Interviewer: A tryptophan lies beside a tyrosine and methionines on our target, the lumazine-binding protein from Alphaproteobacteria, forming a hydrophobic patch bordered by acidic residues.

The target sequence is: MTTSEHIAALTALVETYVMAMTRGDRPALERIFFGKASEVGHYEGELLWNSRDAFIAMCEDAADAETDPFWAISSVSVQGDIAMLHVENDWAGMRFDDFLTVLLHEGSWRIVSKVYRIR

The starting nanobody is: EVQLVESGGGLVQPGRSLTLSCAASGFISALSIPGWYRQAPGKQRELVAAIVFGKTKYIDSVRGRFTISRDNAKNSIYLQMNSLRPEDTALYYCAREKKDYDLGTSEIYWGQGTQVTVSS

The two are predicted to dock like this:
């Protein structure tokens, strides 16, 4: 894949991620996160350290069928089969900075970890 | 230990308004779900309103009349009750539901309840 093709695939991943997170779309979140992925950050000042499945369960509780969430990719760094993404997005009425680490595995980019902060 | 103290209940005529307040003491996780429940005589306790990840939820019978809100600085939640009806008569409980998303369990902290009576 060219760098341009990787950027397109990673952009599609981010769109799926933001939409699935907003809609509480468990099948989509299970596809794009590795099973052992973690989601870690300070949520309103409290350290949270979630497994993938705990994170998905939170998204299901917060599911919103109406909102069209803001998102943007602030930076992308690609090295062969690994990448790091800085994504800005709205979720649950708050603005987040997400650092996503991703791995190209069996033809698909999948999230290994999410580290975030609330602005 | 977390303690929740409700206030603001009383006897009012139909069509009037009341504001319930609930102050919490002790540490409450940012993931806890604040809510108001009510229990009419002889009935099961039912959820009335909750704030779930910044989104307010209401049962149909109160939608448009009741508003849940919170003030994190005061560690408090509120229930503004407008256009009260006799069927709103109940003991109202403040609650905080702490979910453990890894275990799939939850624990609910309850207040003592504050009586709201709506009658002519």
């Amino acid at each position: 894949m060219t760098t341009s093709e990787h950027i397109a695939a990673l952009t599609a991943l981010v769109e799926t991620y933001v939409m699935a997170m907003t809609r509480g779309d468990r099948p989509a979140l299970e596809r794009i996160f590795f099973g052992k992925a973690s989601e870690v950050g300070h949520y309103e000042g409290e350290l949270l350290w979630n497994s993938r499945d705990a994170f998905i369960a939170m998204c299901e509780d917060a599911a919103d069928a109406e909102t069209d969430p803001f998102w943007a990719i602030s930076s992308v760094s690609v090295q062969g089969d690994i990448a790091m993404l800085h994504v800005e997005n709205d979720w649950a009425g708050m603005r987040f900075d997400d650092f996503l680490t991703v791995l190209l595995h069996e033809g698909s980019w999948r999230i290994v970890s999410k580290v975030y902060r609330i602005r | 230990e977390v303690q929740l103290v409700e206030s603001g209940g009383g006897l009012v005529q139909p069509g009037r308004s009341l504001t319930l307040s609930c102050a919490a003491s002790g540490f409450i996780s940012a993931l806890s779900i604040p809510g108001w429940y009510r229990q009419a005589p002889g009935k099961q306790r039912e959820l009335v309103a909750a704030i779930v990840f910044g989104k307010t939820k209401y049962i149909d019978s109160v939608r448009g009349r009741f508003t849940i809100s919170r003030d994190n600085a005061k560690n408090s939640i509120y229930l503004q009750m407008n256009s009260l009806r006799p069927e709103d008569t109940a003991l109202y409980y403040c609650a905080r539901e702490k979910k453990d998303y890894d275990l799939g369990t939850s624990e609910i902290y309850w207040g003592q309840g504050t009586q709201v009576t709506v009658s002519s």

Numbering runs sequentially along each chain, with no antibody scheme. How do the two meet?

Designer: The structures and binding changes here all come from a computational model that predicts and assesses interfaces, with nothing measured. That tryptophan is the target's W91. The binder's F53, in CDR2, rests against it and against target Y43, M58, D61 and A62. CDR1 meets the target's Y43, E46, L48 and M58, while CDR3 lies along the target helix bearing D61.

Interviewer: What does mutating the binder with L103P/S106D do?

Designer: It gives a large predicted loss, so the starting design remains the incumbent, our best so far. Neither CDR3 residue has a steady target contact beforehand, and the mutant cannot be placed reliably. Contacts don't explain this, though proline might distort the loop.

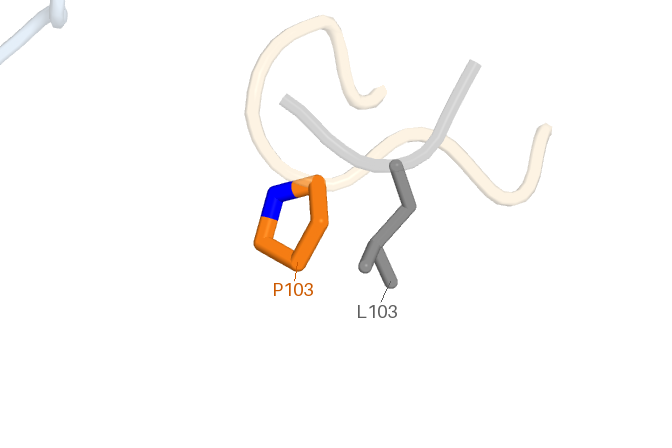
L103P is shown with no target residue near enough to draw; close-ups use gray for old side chains, orange for new ones and blue for the target. These views use one predicted model apiece and draw its polar contacts as dashes; the text follows the consensus of the predictions, so the two can differ.

Interviewer: And F27Y/Y101E?

Designer: That is expected to hurt badly. In the incumbent, F27 of CDR1 only grazes target E46, but Y101 of CDR3 lies across target A54, A57, M58 and D61 and hydrogen-bonds to D61. The mutant's position is uncertain. Plausibly, glutamate gives up the ring's packing and brings a negative charge near an acid.

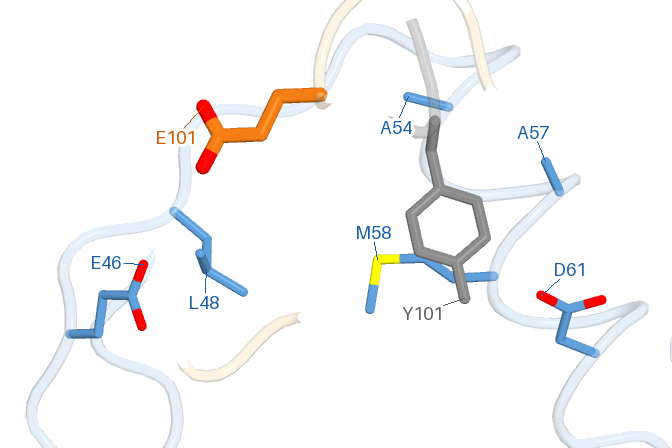
Y101E is overlaid on the earlier pose, near target A54, A57, M58 and D61.

Interviewer: What about L31I/Y101F?

Designer: It is far inferior by the score. In CDR1, isoleucine keeps leucine's contacts with target Y43 and L48 but misses M58. F101 covers the same helix residues as tyrosine, without a hydroxyl to bond to target D61. Either loss could matter.

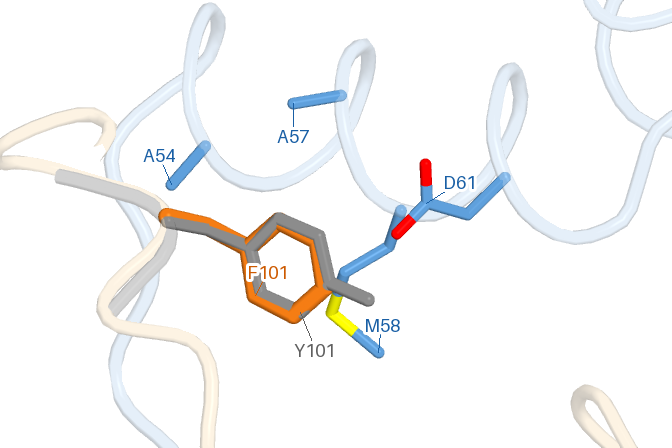
Y101F is shown against target A54, A57, M58 and D61.

Interviewer: How does A30N/D102F fare?

Designer: It is predicted to diminish binding. Position 30 in CDR1 trades a backbone hydrogen bond with target E46 for packing on target E44 and a bond to its backbone. In CDR3, the hydrogen bond from D102 to target S51 disappears, and phenylalanine, which has no polar group, merely brushes S51 and A54.

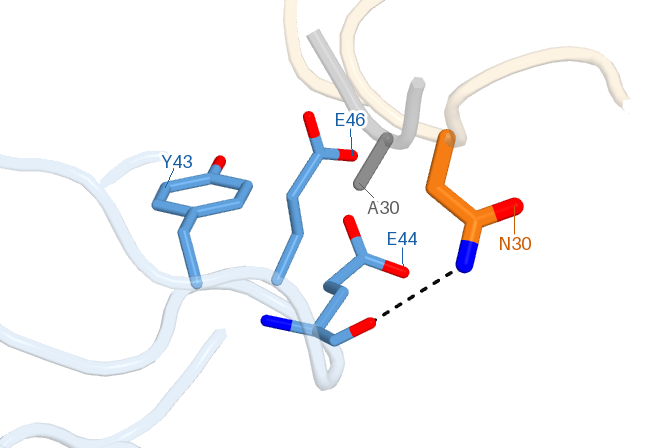
A30N appears beside target Y43, E44 and E46.

Interviewer: What happens with F53N/G54S?

Designer: The pair is predicted to be strongly deleterious. No dependable complex emerges. G54 has no steady contact in the incumbent, whereas F53 occupies the hydrophobic patch, so I suspect that small, polar asparagine is a poor substitute. The serine may contribute too.

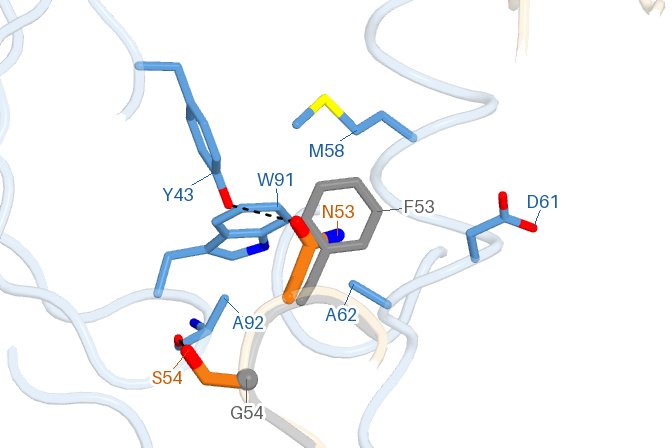
F53N/G54S is shown with target Y43, M58, D61, A62, W91 and A92.

Interviewer: And A30P/K55I?

Designer: That is a predicted gain, and it becomes the incumbent. Proline gives up alanine's backbone hydrogen bond but sets its ring against target Y43, E44 and E46. In CDR2, lysine's salt bridge to target D64 gives way to isoleucine packing on target A92.

The neighbors adjust too. Binder V52 reaches target A62, binder G54 forms a backbone-to-backbone hydrogen bond with target A92, and binder K57 bonds to the backbone of target D61. Meanwhile S29 loses its bond to target E46, and F53 its contact with target D61. A closer fit of CDR2 may outweigh those losses, but neither mutation can take the credit alone.

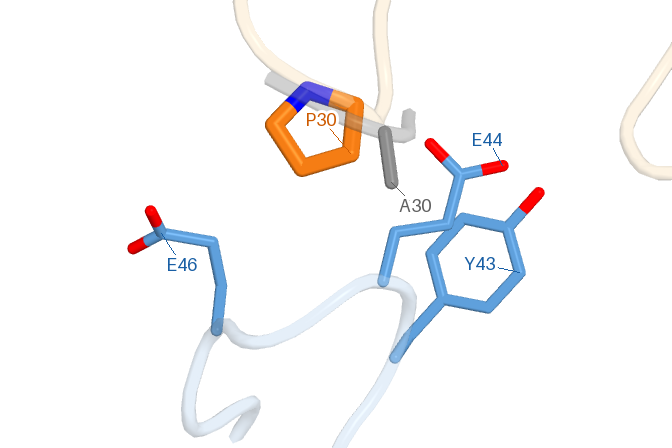
A30P appears beside target Y43, E44 and E46.

Interviewer: On that background, what does I33N/F53V do?

Designer: It is predicted to diminish binding sharply. Position 33 in CDR1 loses its faint contact with target D61. Valine still meets target M58, A62 and W91 but falls short of Y43. Binder G54 and K57 also lose their bonds to the target backbone at A92 and A63, suggesting that CDR2 sits less well.

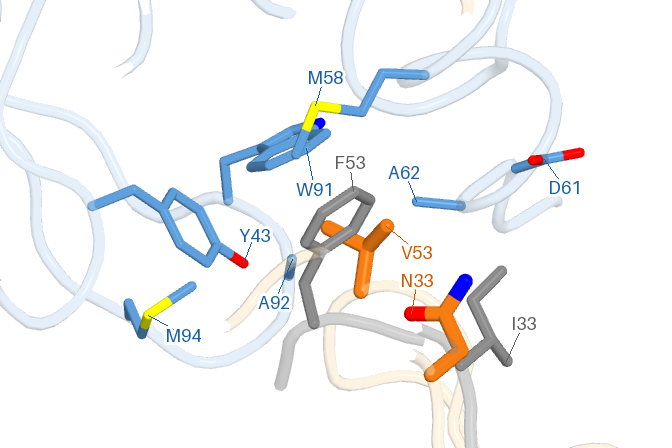
I33N/F53V is shown with target residues including Y43, M58, D61 and W91.

Interviewer: How about F53H/D102T?

Designer: This design is far inferior by the score. Histidine, smaller and more polar than phenylalanine, keeps target M58, A62 and W91 but loses Y43. Threonine drops the hydrogen bond to target S51 and only skims A54. Binder G54's bond to target A92 goes as well, so the damage may be spread across loops.

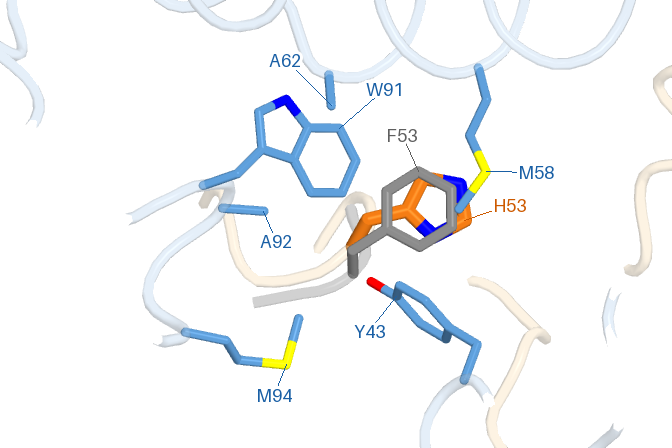
F53H is shown among target Y43, M58, A62, W91, A92 and M94.

Interviewer: And F53Q/K99N?

Designer: A large predicted loss follows. The mutations remove both the ring on the hydrophobic patch and the salt bridge from K99, in CDR3, to target D61. The modelled complex is too uncertain to say what the replacements touch.

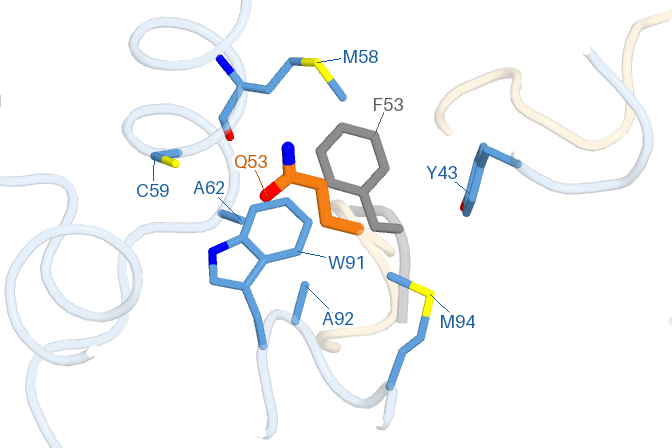
F53Q is overlaid on the earlier pose, near target Y43, M58, A62 and W91.

Interviewer: What does F53V do by itself?

Designer: It is expected to hurt. Valine touches target Y43, M58, W91 and A92 here, but loses A62. Binder G54 and K57 lose their bonds to the target backbone at A92 and D61. I infer that being hydrophobic isn't enough, and that phenylalanine's shape helps seat the surrounding loop.

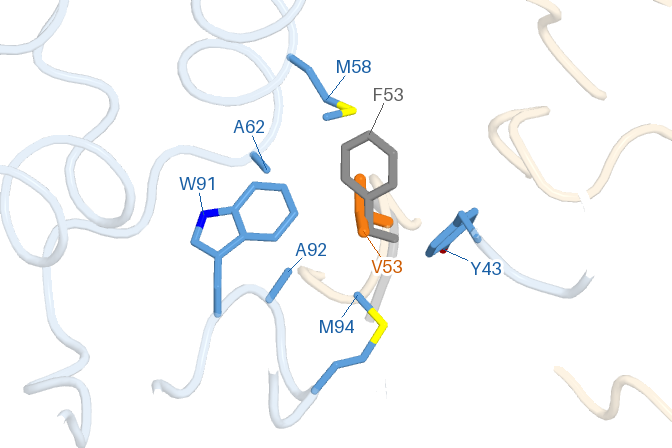
F53V is shown among target Y43, M58, A62, W91, A92 and M94.

Interviewer: What about P30L/K99F?

Designer: That is predicted to be highly deleterious. It replaces the proline lying on target Y43, E44 and E46 and removes the positive charge paired with target D61. With no trustworthy placement for the mutant, I cannot divide the blame.

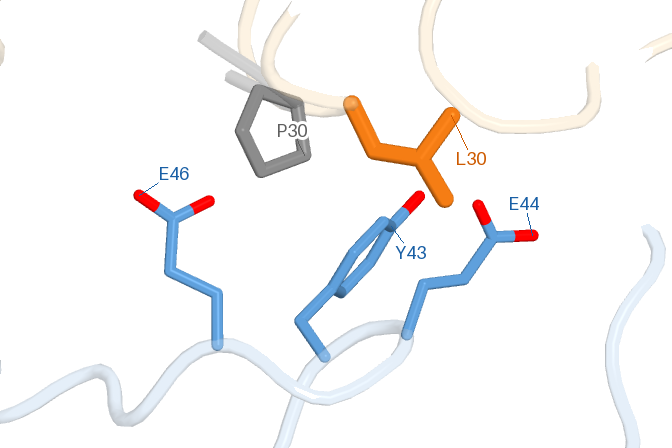
P30L appears beside target Y43, E44 and E46.

Interviewer: How does D102E/L103R fare?

Designer: It is predicted to boost binding, and both mutations carry forward. Glutamate keeps the hydrogen bond to target S51, adds a bond to that residue's backbone and rests on target A54. Its extra reach is a plausible cause. Position 103 has no steady contact as leucine or arginine, though a positive charge might help indirectly near this acidic site.

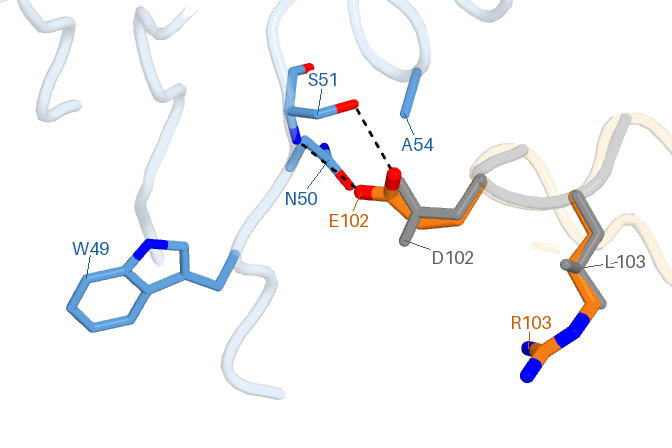
D102E/L103R is shown with target W49, N50, S51 and A54.

Interviewer: And G54R?

Designer: It is predicted to be beneficial and joins the incumbent. Arginine preserves glycine's backbone bond to target A92 and lays its long side chain against target G93 and M94. Binder F53 now also contacts target A92 and M94, and binder L31 meets target M58. The gain belongs to this single mutation, probably through broader packing, since no new salt bridge appears.

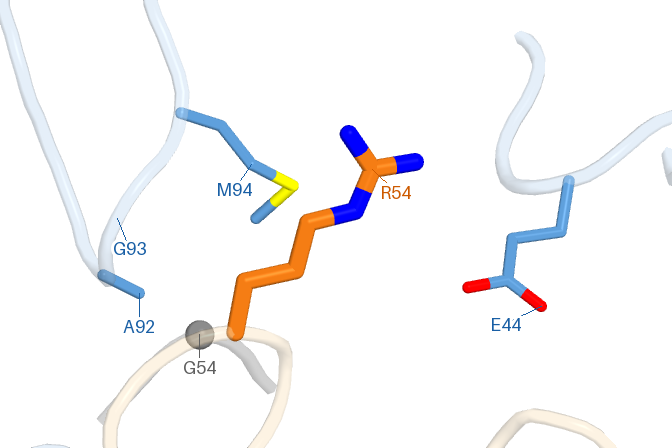
G54R is shown with target E44, A92, G93 and M94.

Interviewer: What does Y101F do on its own?

Designer: It is inferior by the score. The ring still covers target A54, A57, M58 and D61, but the hydrogen bond to D61 is gone, and binder L31 slips off target M58. Added packing from binder K99 on D61 doesn't compensate. Only a hydroxyl is removed, which suggests that its bond matters.

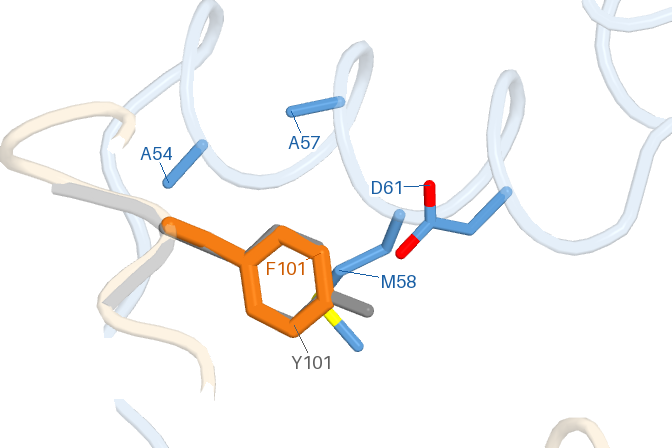
Y101F is shown against target A54, A57, M58 and D61.

Interviewer: How about I55K/K99I?

Designer: That is a predicted loss. Lysine at 55 restores the salt bridge to target D64 and keeps contact with A92, but loses A62. Isoleucine at 99 hardly reaches target D61 and cannot pair with its charge. The bridge to D64 apparently doesn't repay what is surrendered.

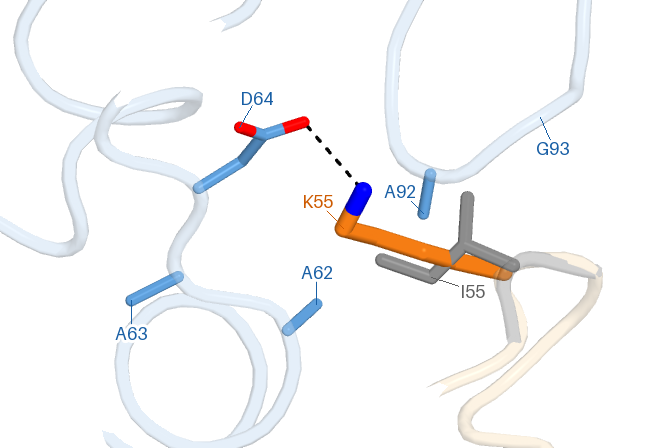
I55K is shown with target A62, A63, D64, A92 and G93.

Interviewer: And K99N/Y101F?

Designer: It is expected to hurt severely. Both residues leave target D61: N99 bonds to the backbone of target W49, and F101 abandons the helix to lie on that tryptophan. Removing the salt bridge and the hydroxyl together seems to cost CDR3 its anchor.

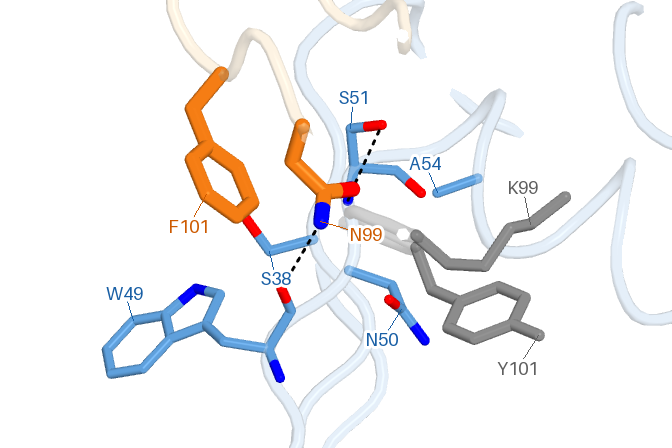
K99N/Y101F is shown with the old binder laid onto the new pose, near target S38, W49, N50, S51 and A54.

Interviewer: What happens with K57G?

Designer: It is predicted to diminish binding. This CDR2 lysine hydrogen-bonds to the target backbone at D61 and A63 and leans on A62, while glycine makes no lasting contact. A long side chain with a charged amino tip suits backbone carbonyls, so losing it is the likely cause.

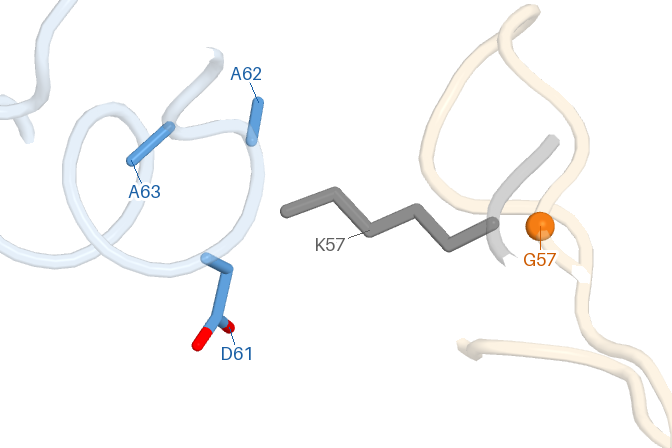
K57G appears beside target D61, A62 and A63.

Interviewer: What about P30A/E107Y?

Designer: The pair is predicted to be about neutral, and the incumbent stays. Alanine retains target Y43 and E44 but loses E46, and binder L31 loses target M58. Position 107 in CDR3 has no steady contact either way. Proline therefore looks dispensable, unless the tyrosine masks a cost.

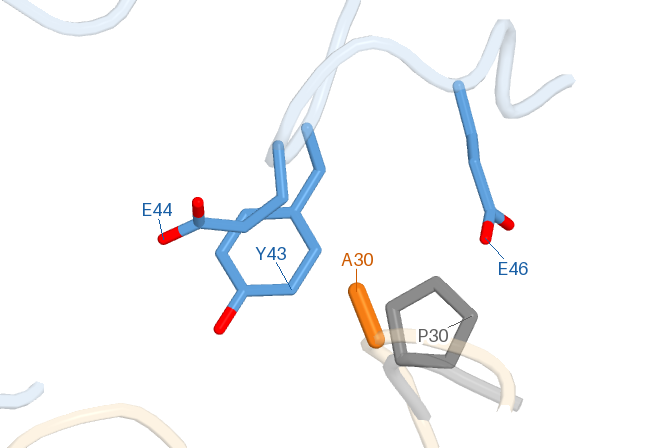
P30A appears beside target Y43, E44 and E46.

Interviewer: And F53W/K57N?

Designer: That gives a large predicted loss. Tryptophan keeps phenylalanine's partners except target A62, which binder I55 also loses. Asparagine makes none of lysine's bonds to the target backbone. Since losing K57 alone is already expected to hurt, the bigger ring cannot be judged separately.

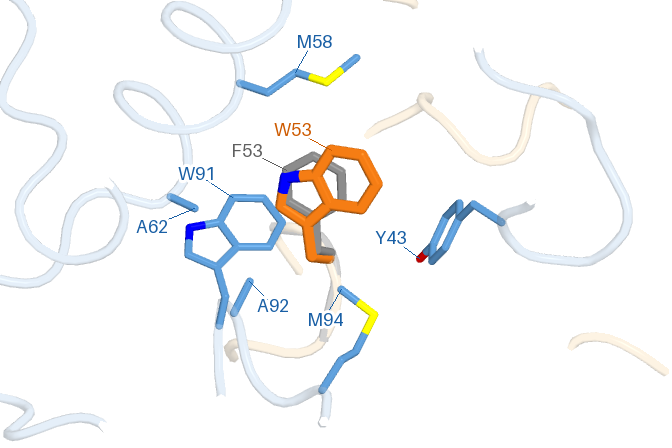
F53W is shown among target Y43, M58, A62, W91, A92 and M94.

Interviewer: Which design comes out best overall?

Designer: The one carrying A30P/G54R/K55I/D102E/L103R, which is far superior to the start by the score and has a confidently predicted interface.

Its sequence is: EVQLVESGGGLVQPGRSLTLSCAASGFISPLSIPGWYRQAPGKQRELVAAIVFRITKYIDSVRGRFTISRDNAKNSIYLQMNSLRPEDTALYYCAREKKDYERGTSEIYWGQGTQVTVSS

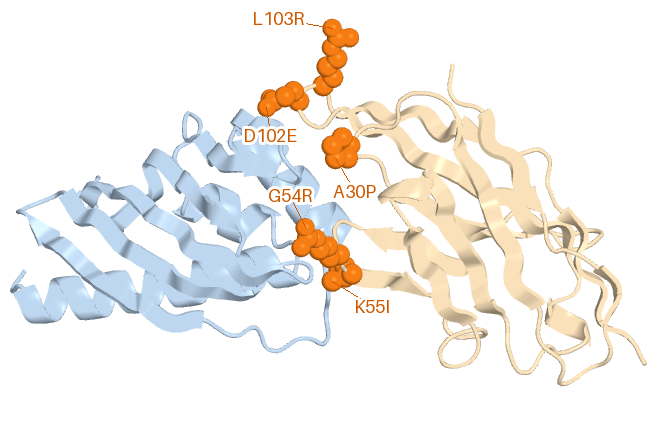
The whole final complex shows the target in pale blue and the binder in pale orange, with side chains that differ from the start as orange spheres.

Interviewer: So what does this target want from a binder?

Designer: The predictions favor phenylalanine at binder position 53, on the patch around target Y43, M58 and W91, with L31 packing nearby and a compact proline or alanine at 30. They favor arginine at 54 reaching target G93 and M94, and lysine at 57 bonding to the target backbone. Isoleucine at 55 fits against target A62 and A92, though that position only changes alongside others.

In CDR3, they favor meeting target D61 with both a positive charge and a hydroxyl-bearing ring, supplied by K99 and Y101, and reaching target S51 with glutamate at 102. The evidence for 99 and 102 also comes from paired mutations.

They argue against smaller or polar residues at 53, shortening K57, and removing the hydrogen bond to target S51 or the polar partners of target D61.